Biochemist: The target is a DUF433 domain-containing protein from Cyanophyceae: MIQSLIQLHDYFYVLASDDIRIKGTRISIEQILYEYLYNHQSPEEIQKHFTTVTLEQIYATILYYFRNQEQVSDYLENWLTATNQAETEHDQNPPTVVKRLLKLKAEQEAVKVSQECP

The starting design is a 77-residue minibinder: MPKLSKEDKVELIELLEEEFKKSPKAADIFLMYLKKLVPEAVKDEEFYKFQDEVQNSKSDEEFKKILKKYKEKFKNQ

Predicted starting complex, target first:
């Protein structure tokens, strides 16, 4: 007989309004949910990527999403927006090392295209 | 074959430290960007090991310790 039930909120700690983390880890819920919702990864596949997180914690994160879909969807959208804005800013005004790496990446992409055309 | 210089590796860590000063979340976002930025053609096993260790850190304090560790390691190459 279970004498008490673990509450869903006990799996997480809120560091900030944009940073809800799995207790005992540095892993935020958006990292788990991005893989589940957008990359269609199973909980078992997700666990392989985030070695500090248990399968139980991954399922709790998915349940948290389904129990709070509107709020968590807004949280995820805000995170995606911030991520895209940061990438754009870094691409537009890169420091010297980033500028060099962006050039190397573009050269690598051009090689891949030429290999597809011969 | 292109390779990251020790100066490049130190500068990338310093950029990550700047992002962490803004917030831990900003550092995580830059780390994602950095993984896309360093193409597969750049063969630098020590830098890949650094990226793996920082991604799998257990706390913000461990994250900061890993940054300091590798910055000093690359400066001394």
């Amino acid at each position: 007989m279970i004498q008490s039930l673990i509450q869903l909120h006990d799996y997480f700690y809120v560091l900030a309004s944009d940073d809800i983390r799995i207790k005992g880890t540095r892993i935020s819920i958006e990292q788990i949910l991005y893989e589940y919702l957008y990359n269609h990864q199973s909980p078992e596949e997700i666990q392989k990527h985030f070695t500090t997180v248990t399968l139980e914690q991954i399922y709790a994160t998915i349940l948290y999403y389904f129990r709070n879909q509107e709020q968590v969807s807004d949280y995820l959208e805000n995170w995606l927006t911030a991520t895209n804005q940061a990438e754009t800013e870094h691409d537009q005004n890169p420091p010297t090392v980033v500028k060099r790496l962006l050039k190397l990446k573009a050269e690598q992409e051009a090689v891949k295209v030429s290999q597809e055309c011969p | 074959m292109p390779k990251l210089s020790k100066e490049d590796k130190v500068e990338l860590i310093e950029l990550l430290e700047e992002e962490f000063k803004k917030s831990p979340k900003a550092a995580d976002i830059f780390l994602m960007y950095l993984k896309k930025l360093v193409p597969e053609a750049v063969k630098d096993e020590e830098f890949y090991k650094f990226q793996d260790e920082v991604q799998n850190s257990k706390s913000d304090e461990e994250f900061k310790k890993i940054l300091k560790k590798y910055k000093e390691k690359f400066k001394n190459q």

How does it sit?

Structural biologist: All structures and outcomes here are computed, not measured. The binder's first helix lies against target P95, V97 and L101. Its second runs from the target's charged patch around D19 and R26, past W79 and H90, to K105. Binder D60 and F63 also meet target R26.

Biochemist: Does P24D/M32I/A41Q strengthen, weaken or preserve binding?

Structural biologist: It strengthens it, by this estimate, and becomes the running best. Binder D24 trades a backbone hydrogen bond to target R26 for a salt bridge. I32 keeps methionine's contact with target W79, while Q41 only grazes target Q108. This trial cannot separate their contributions.

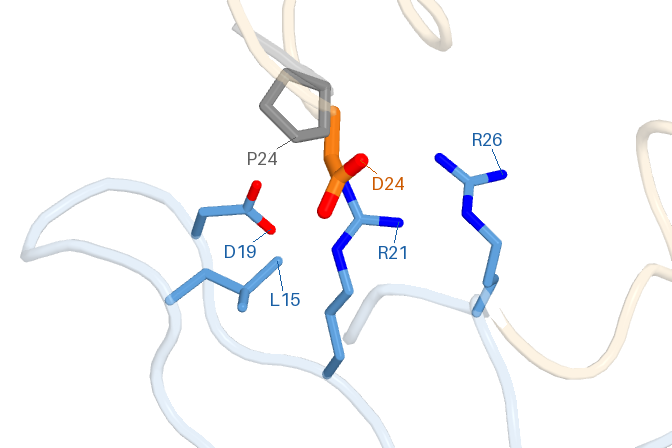
P24D near target L15 and R26, with the old side chain gray, the new one orange and target residues blue. Only one of the repeated predictions is pictured each time, with dashes for its possible hydrogen bonds; the description keeps to bonds found in a majority of the models.

Biochemist: Would D8S/L15E/F63K be worth keeping?

Structural biologist: No, predicted binding declines sharply. Binder S8 has only a hydrogen bond to target R100, replacing a salt bridge. E15 brings charge against nonpolar target P95, and K63 puts a positive charge beside target R26. Any of these could hurt.

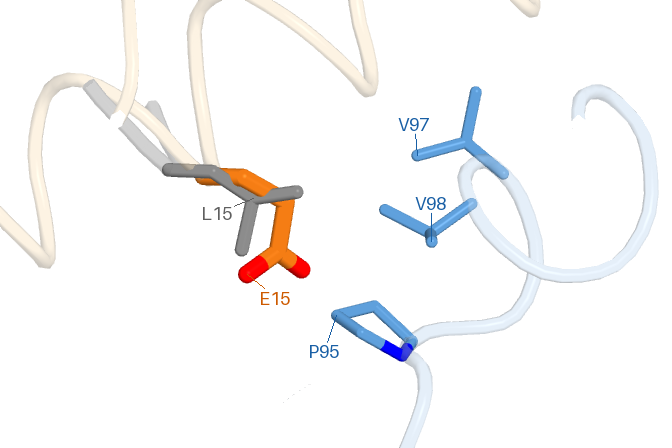
L15E beside target P95, V97 and V98.

Biochemist: Does binding rise after F30T/K58Y/S59P?

Structural biologist: No, it is predicted to fall steeply. The smaller T30 loses target H90, and P59 loses a faint contact with target R26. Binder Y58 leaves target T52 for Y13, G24 and T25, apparently without compensating.

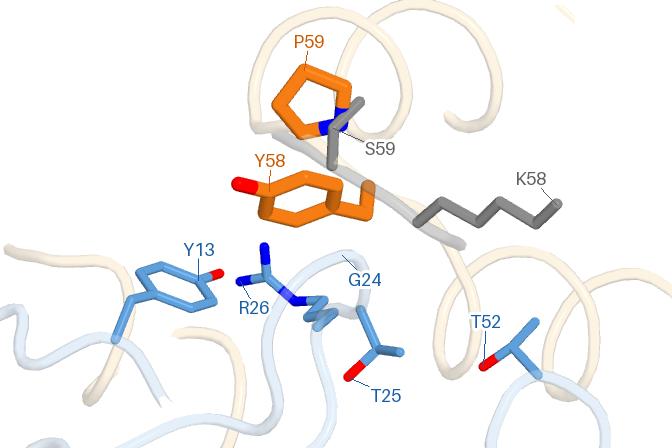
K58Y/S59P with target Y13, G24, T25, R26 and T52.

Biochemist: What would K25N/F30N do to complex formation?

Structural biologist: It is predicted to be strongly disfavoured. The asparagines hydrogen-bond to target D18 and H90, but lysine's salbridge to target E30 and phenylalanine's packing disappear. Small polar groups seem poor substitutes here.

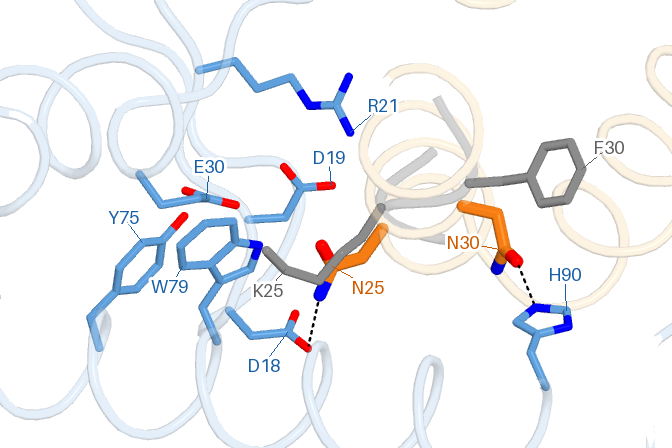
K25N/F30N with target D18, D19, E30 and H90.

Biochemist: What is your estimate for E40K/Q41A?

Structural biologist: Binding is preserved, by this estimate, and the running best stands. Binder position 40 makes no lasting contact with either charge, and position 41 still just brushes target Q108.

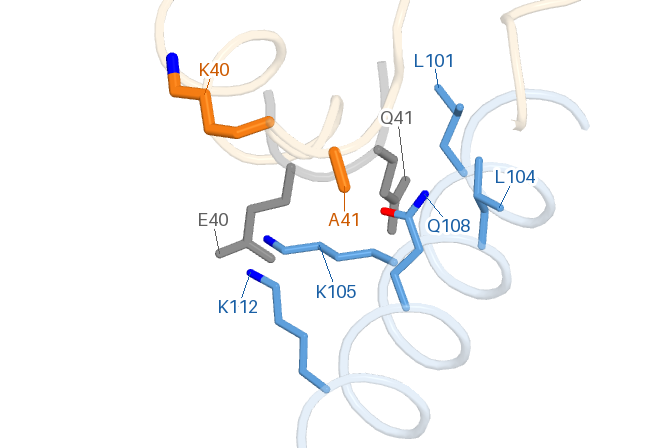
E40K/Q41A near target K105 and Q108.

Biochemist: Is Q55H/K58G worth adopting?

Structural biologist: No, modelled binding declines. Binder H55 stays against target F50 but loses glutamine's hydrogen bond to the target H49 backbone. G58 exchanges packing against target T52 for a backbone hydrogen bond with R26; glycine may also loosen the binder's loop.

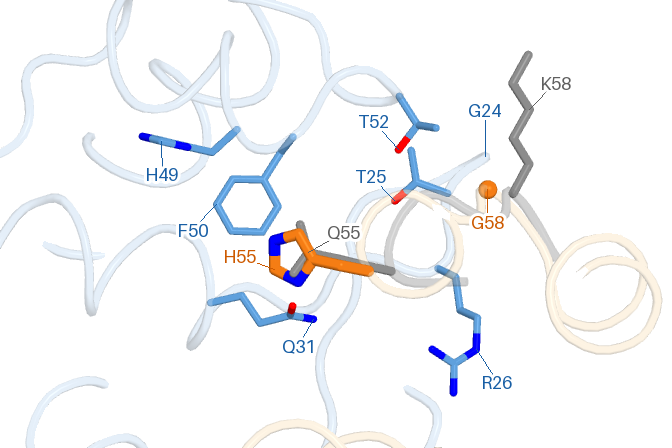
Q55H/K58G with target R26, H49, F50 and T52.

Biochemist: Does D24P/Q41A raise binding?

Structural biologist: No, the prediction stays flat, so the running best is unchanged. Binder P24 regains its backbone hydrogen bond to target R26 in place of the salt bridge. Only M32I now distinguishes this variant from the start, suggesting that it supplies the first trial's gain.

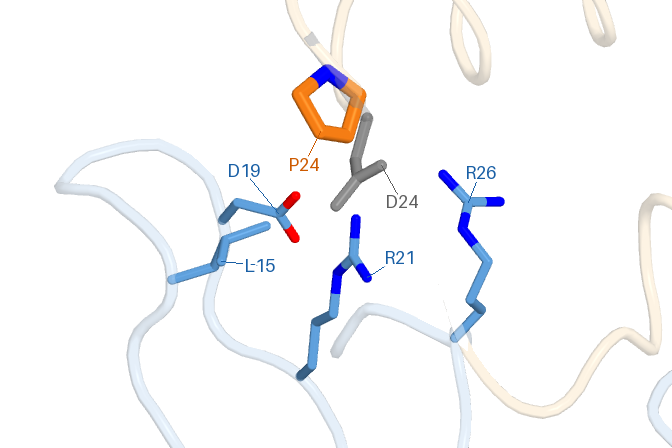
D24P with target L15, D19, R21 and R26.

Biochemist: How would D8E/D24P affect complex formation?

Structural biologist: It is predicted to be favoured, and this becomes the running best. Binder E8 keeps the contact with target V97 and the salt bridge to R100, while P24 gives up the bridge to target R26. Since D24P is part of the preceding neutral trial, glutamate's longer reach may be what helps, though it isn't isolated.

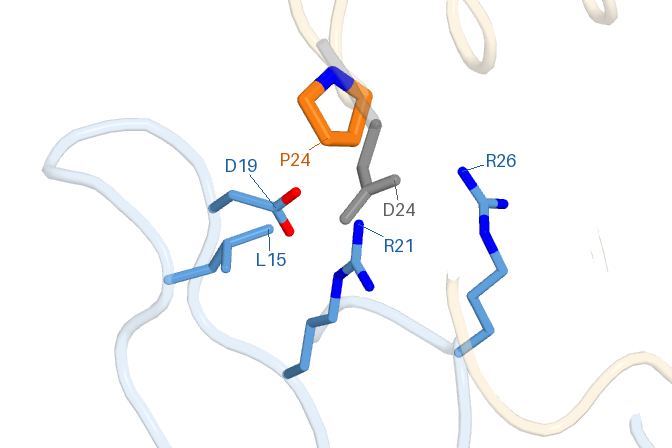
D24P beside target L15 and R26.

Biochemist: Does L12M/F30H/Q55L strengthen or weaken binding?

Structural biologist: It weakens it greatly, by this estimate. Binder M12 adds contact with target L101, and H30 both touches and hydrogen-bonds to target H90. L55 meets target F50 but loses the bond to the H49 backbone. These contacts don't explain so large a drop.

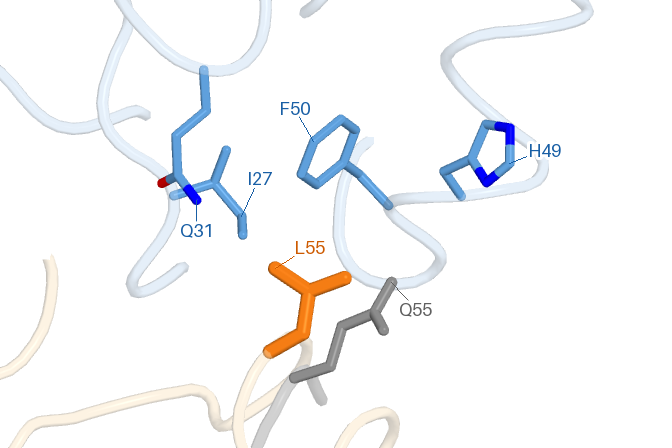
Q55L near target H49 and F50.

Biochemist: Would you keep F30N/Y33L/K58H?

Structural biologist: No, predicted binding declines. Binder Y33 spans target E87, H90, D91 and V98, hydrogen-bonding to D91; leucine reaches only target A86 and E87. N30 swaps packing for a hydrogen bond to target H90, while H58 retains target T52. Losing both aromatic rings is a plausible cause.

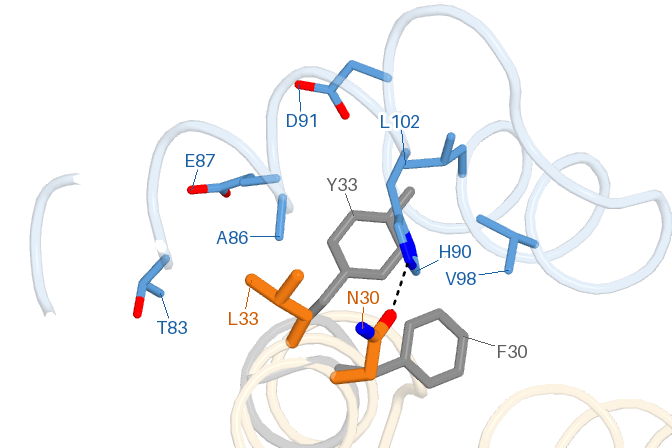
F30N/Y33L with target A86, E87, H90 and D91.

Biochemist: Does binding rise with M1Q/P2K/E8D?

Structural biologist: No, it is expected to fall. The binder's first two residues lose their contacts, including methionine's with target L104. D8 still pairs with target R100, so the cost could lie in the detached tip or the shorter acid.

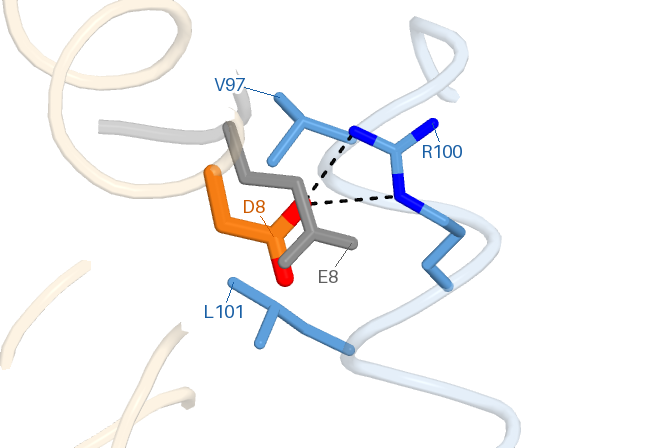
E8D beside target V97, R100 and L101.

Biochemist: What do you predict for K3L/L4I/L15V?

Structural biologist: Complex formation is predicted to be disfavoured. Binder L3 and I4 gain packing against target L104 and L101, and V15 still meets target P95. The contacts give no clear reason, though valine generally suits helices less well than leucine.

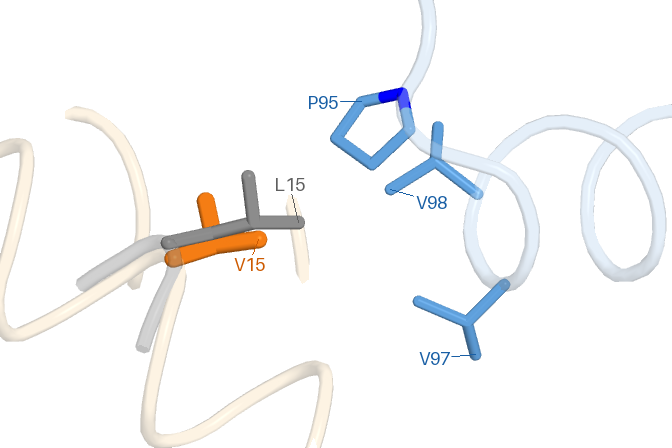
L15V near target P95, V97 and V98.

Biochemist: And your estimate for F30M/K36Y/F63L?

Structural biologist: Binding weakens, by this estimate. Binder Y36 rests against target K105, giving up lysine's salt bridge to target E87. M30 and L63 keep their partners without aromatic faces, and binder D60 loses its bridge to target R26. The lost charge pairs may matter.

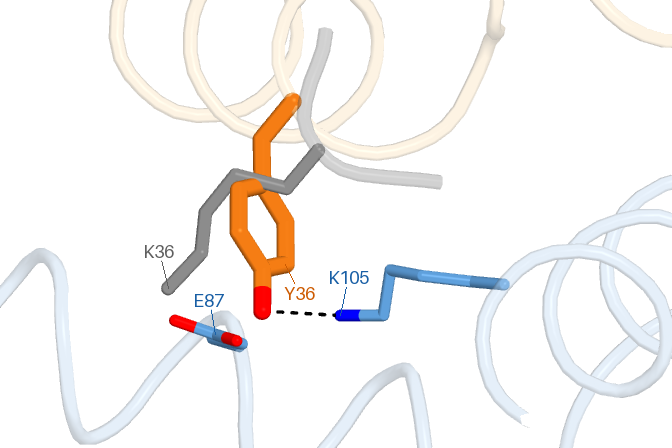
K36Y with target E87 and K105.

Biochemist: Would K35S/F63W be worth keeping?

Structural biologist: Not especially; predicted binding barely changes, and neither is carried forward. Binder position 35 has no stable target contact either way. Tryptophan lies against target R26 as phenylalanine does, suggesting room for a larger ring.

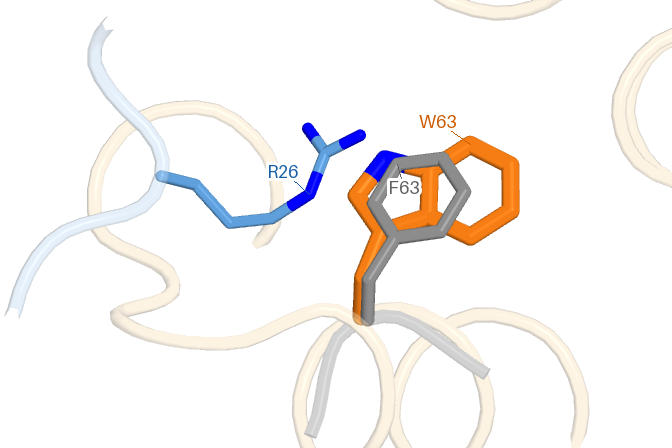
F63W beside target R26.

Biochemist: Does L4Y/K25H/S59D increase binding?

Structural biologist: No, computed binding falls sharply. Binder Y4 gains packing against target L101, and D59 only skims target R26. H25 contacts target D18 but loses the salt bridges to D19 and E30. Shorter and mostly neutral, histidine probably suits this acidic patch poorly.

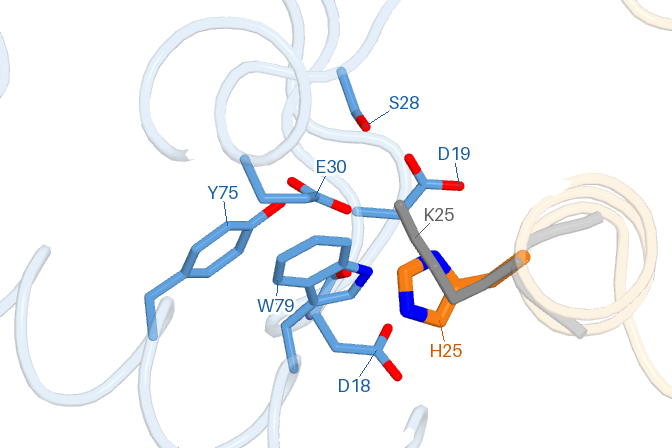
K25H with target D18, D19, S28 and E30.

Biochemist: How does complex formation respond to E11L/F63Y?

Structural biologist: It is predicted to be disfavoured. Binder L11 keeps target V97, but its side chain cannot hydrogen-bond to the target T96 backbone as glutamate does. Y63 stays against target R26, while binder K25 and D60 lose salt bridges to target D19 and R21. Either change could be responsible.

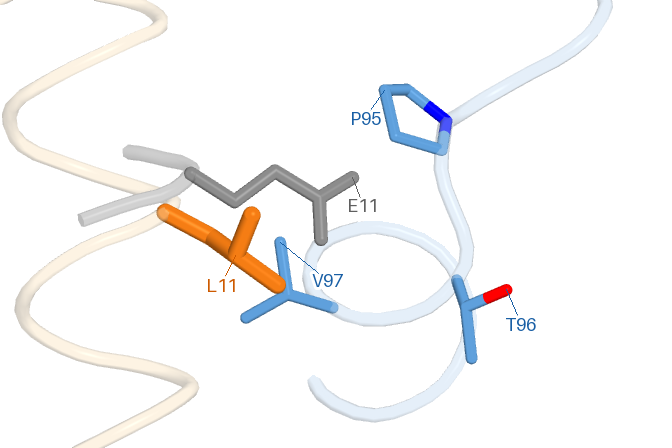
E11L near target P95, T96 and V97.

Biochemist: Does Q41A/S57A strengthen, weaken or preserve binding?

Structural biologist: It strengthens it, by this estimate, and both changes are kept. Binder A41 now nestles against target L101, L104 and K105, and binder L37 and E40 also reach that lysine. A57 only grazes target R26 and T52. Earlier trials containing Q41A are neutral, so the closer fit may depend on S57A or on E8.

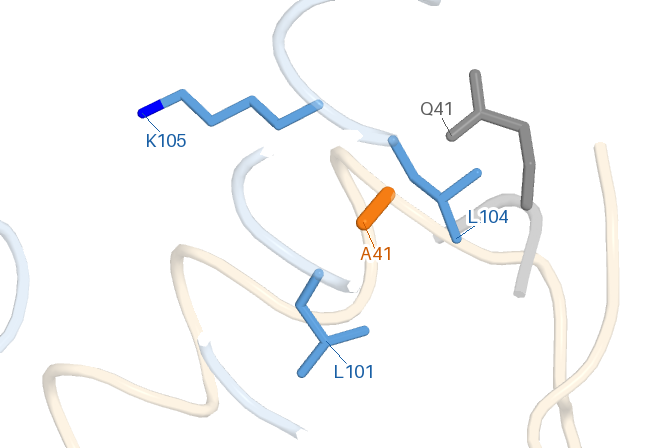
Q41A with target L101, L104 and K105, the old binder laid onto the new pose.

Biochemist: Which design is best overall?

Structural biologist: That one, predicted to bind far better than the start, with a confidently modelled interface. Its net changes are D8E/M32I/S57A: MPKLSKEEKVELIELLEEEFKKSPKAADIFLIYLKKLVPEAVKDEEFYKFQDEVQNAKSDEEFKKILKKYKEKFKNQ

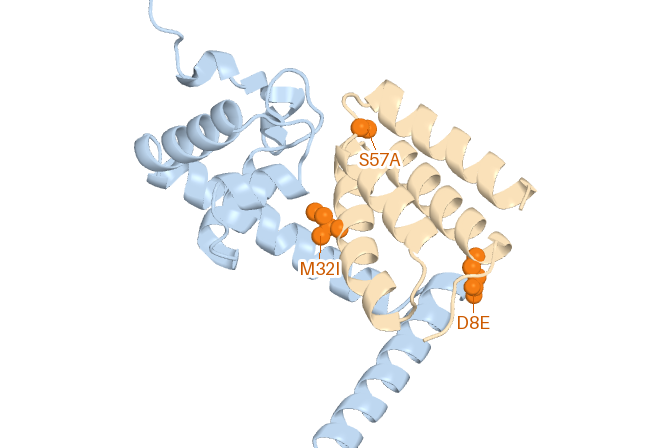
The final complex, target pale blue and binder pale orange, with side chains that differ from the start as orange spheres.

Biochemist: What does this target want from a binder?

Structural biologist: The predictions favour nonpolar binder residues L12, L15, L37 and a small A41 along the target stretch from P95 to K105. They favour I32 against target W79, and aromatic F30 and Y33 around target H90. Complementary charges surround these: binder E8 with target R100, K25 with target D19 and E30, K36 with target E87, and D28 and D60 with target R26. That arginine also accepts phenylalanine or tryptophan at binder position 63.

The predictions disfavour every trial replacing binder K25, F30, Q55 or K58, as well as the one placing an acid against target P95 and a lysine beside target R26. Those changes all come in combinations, so they are cautions rather than individual verdicts.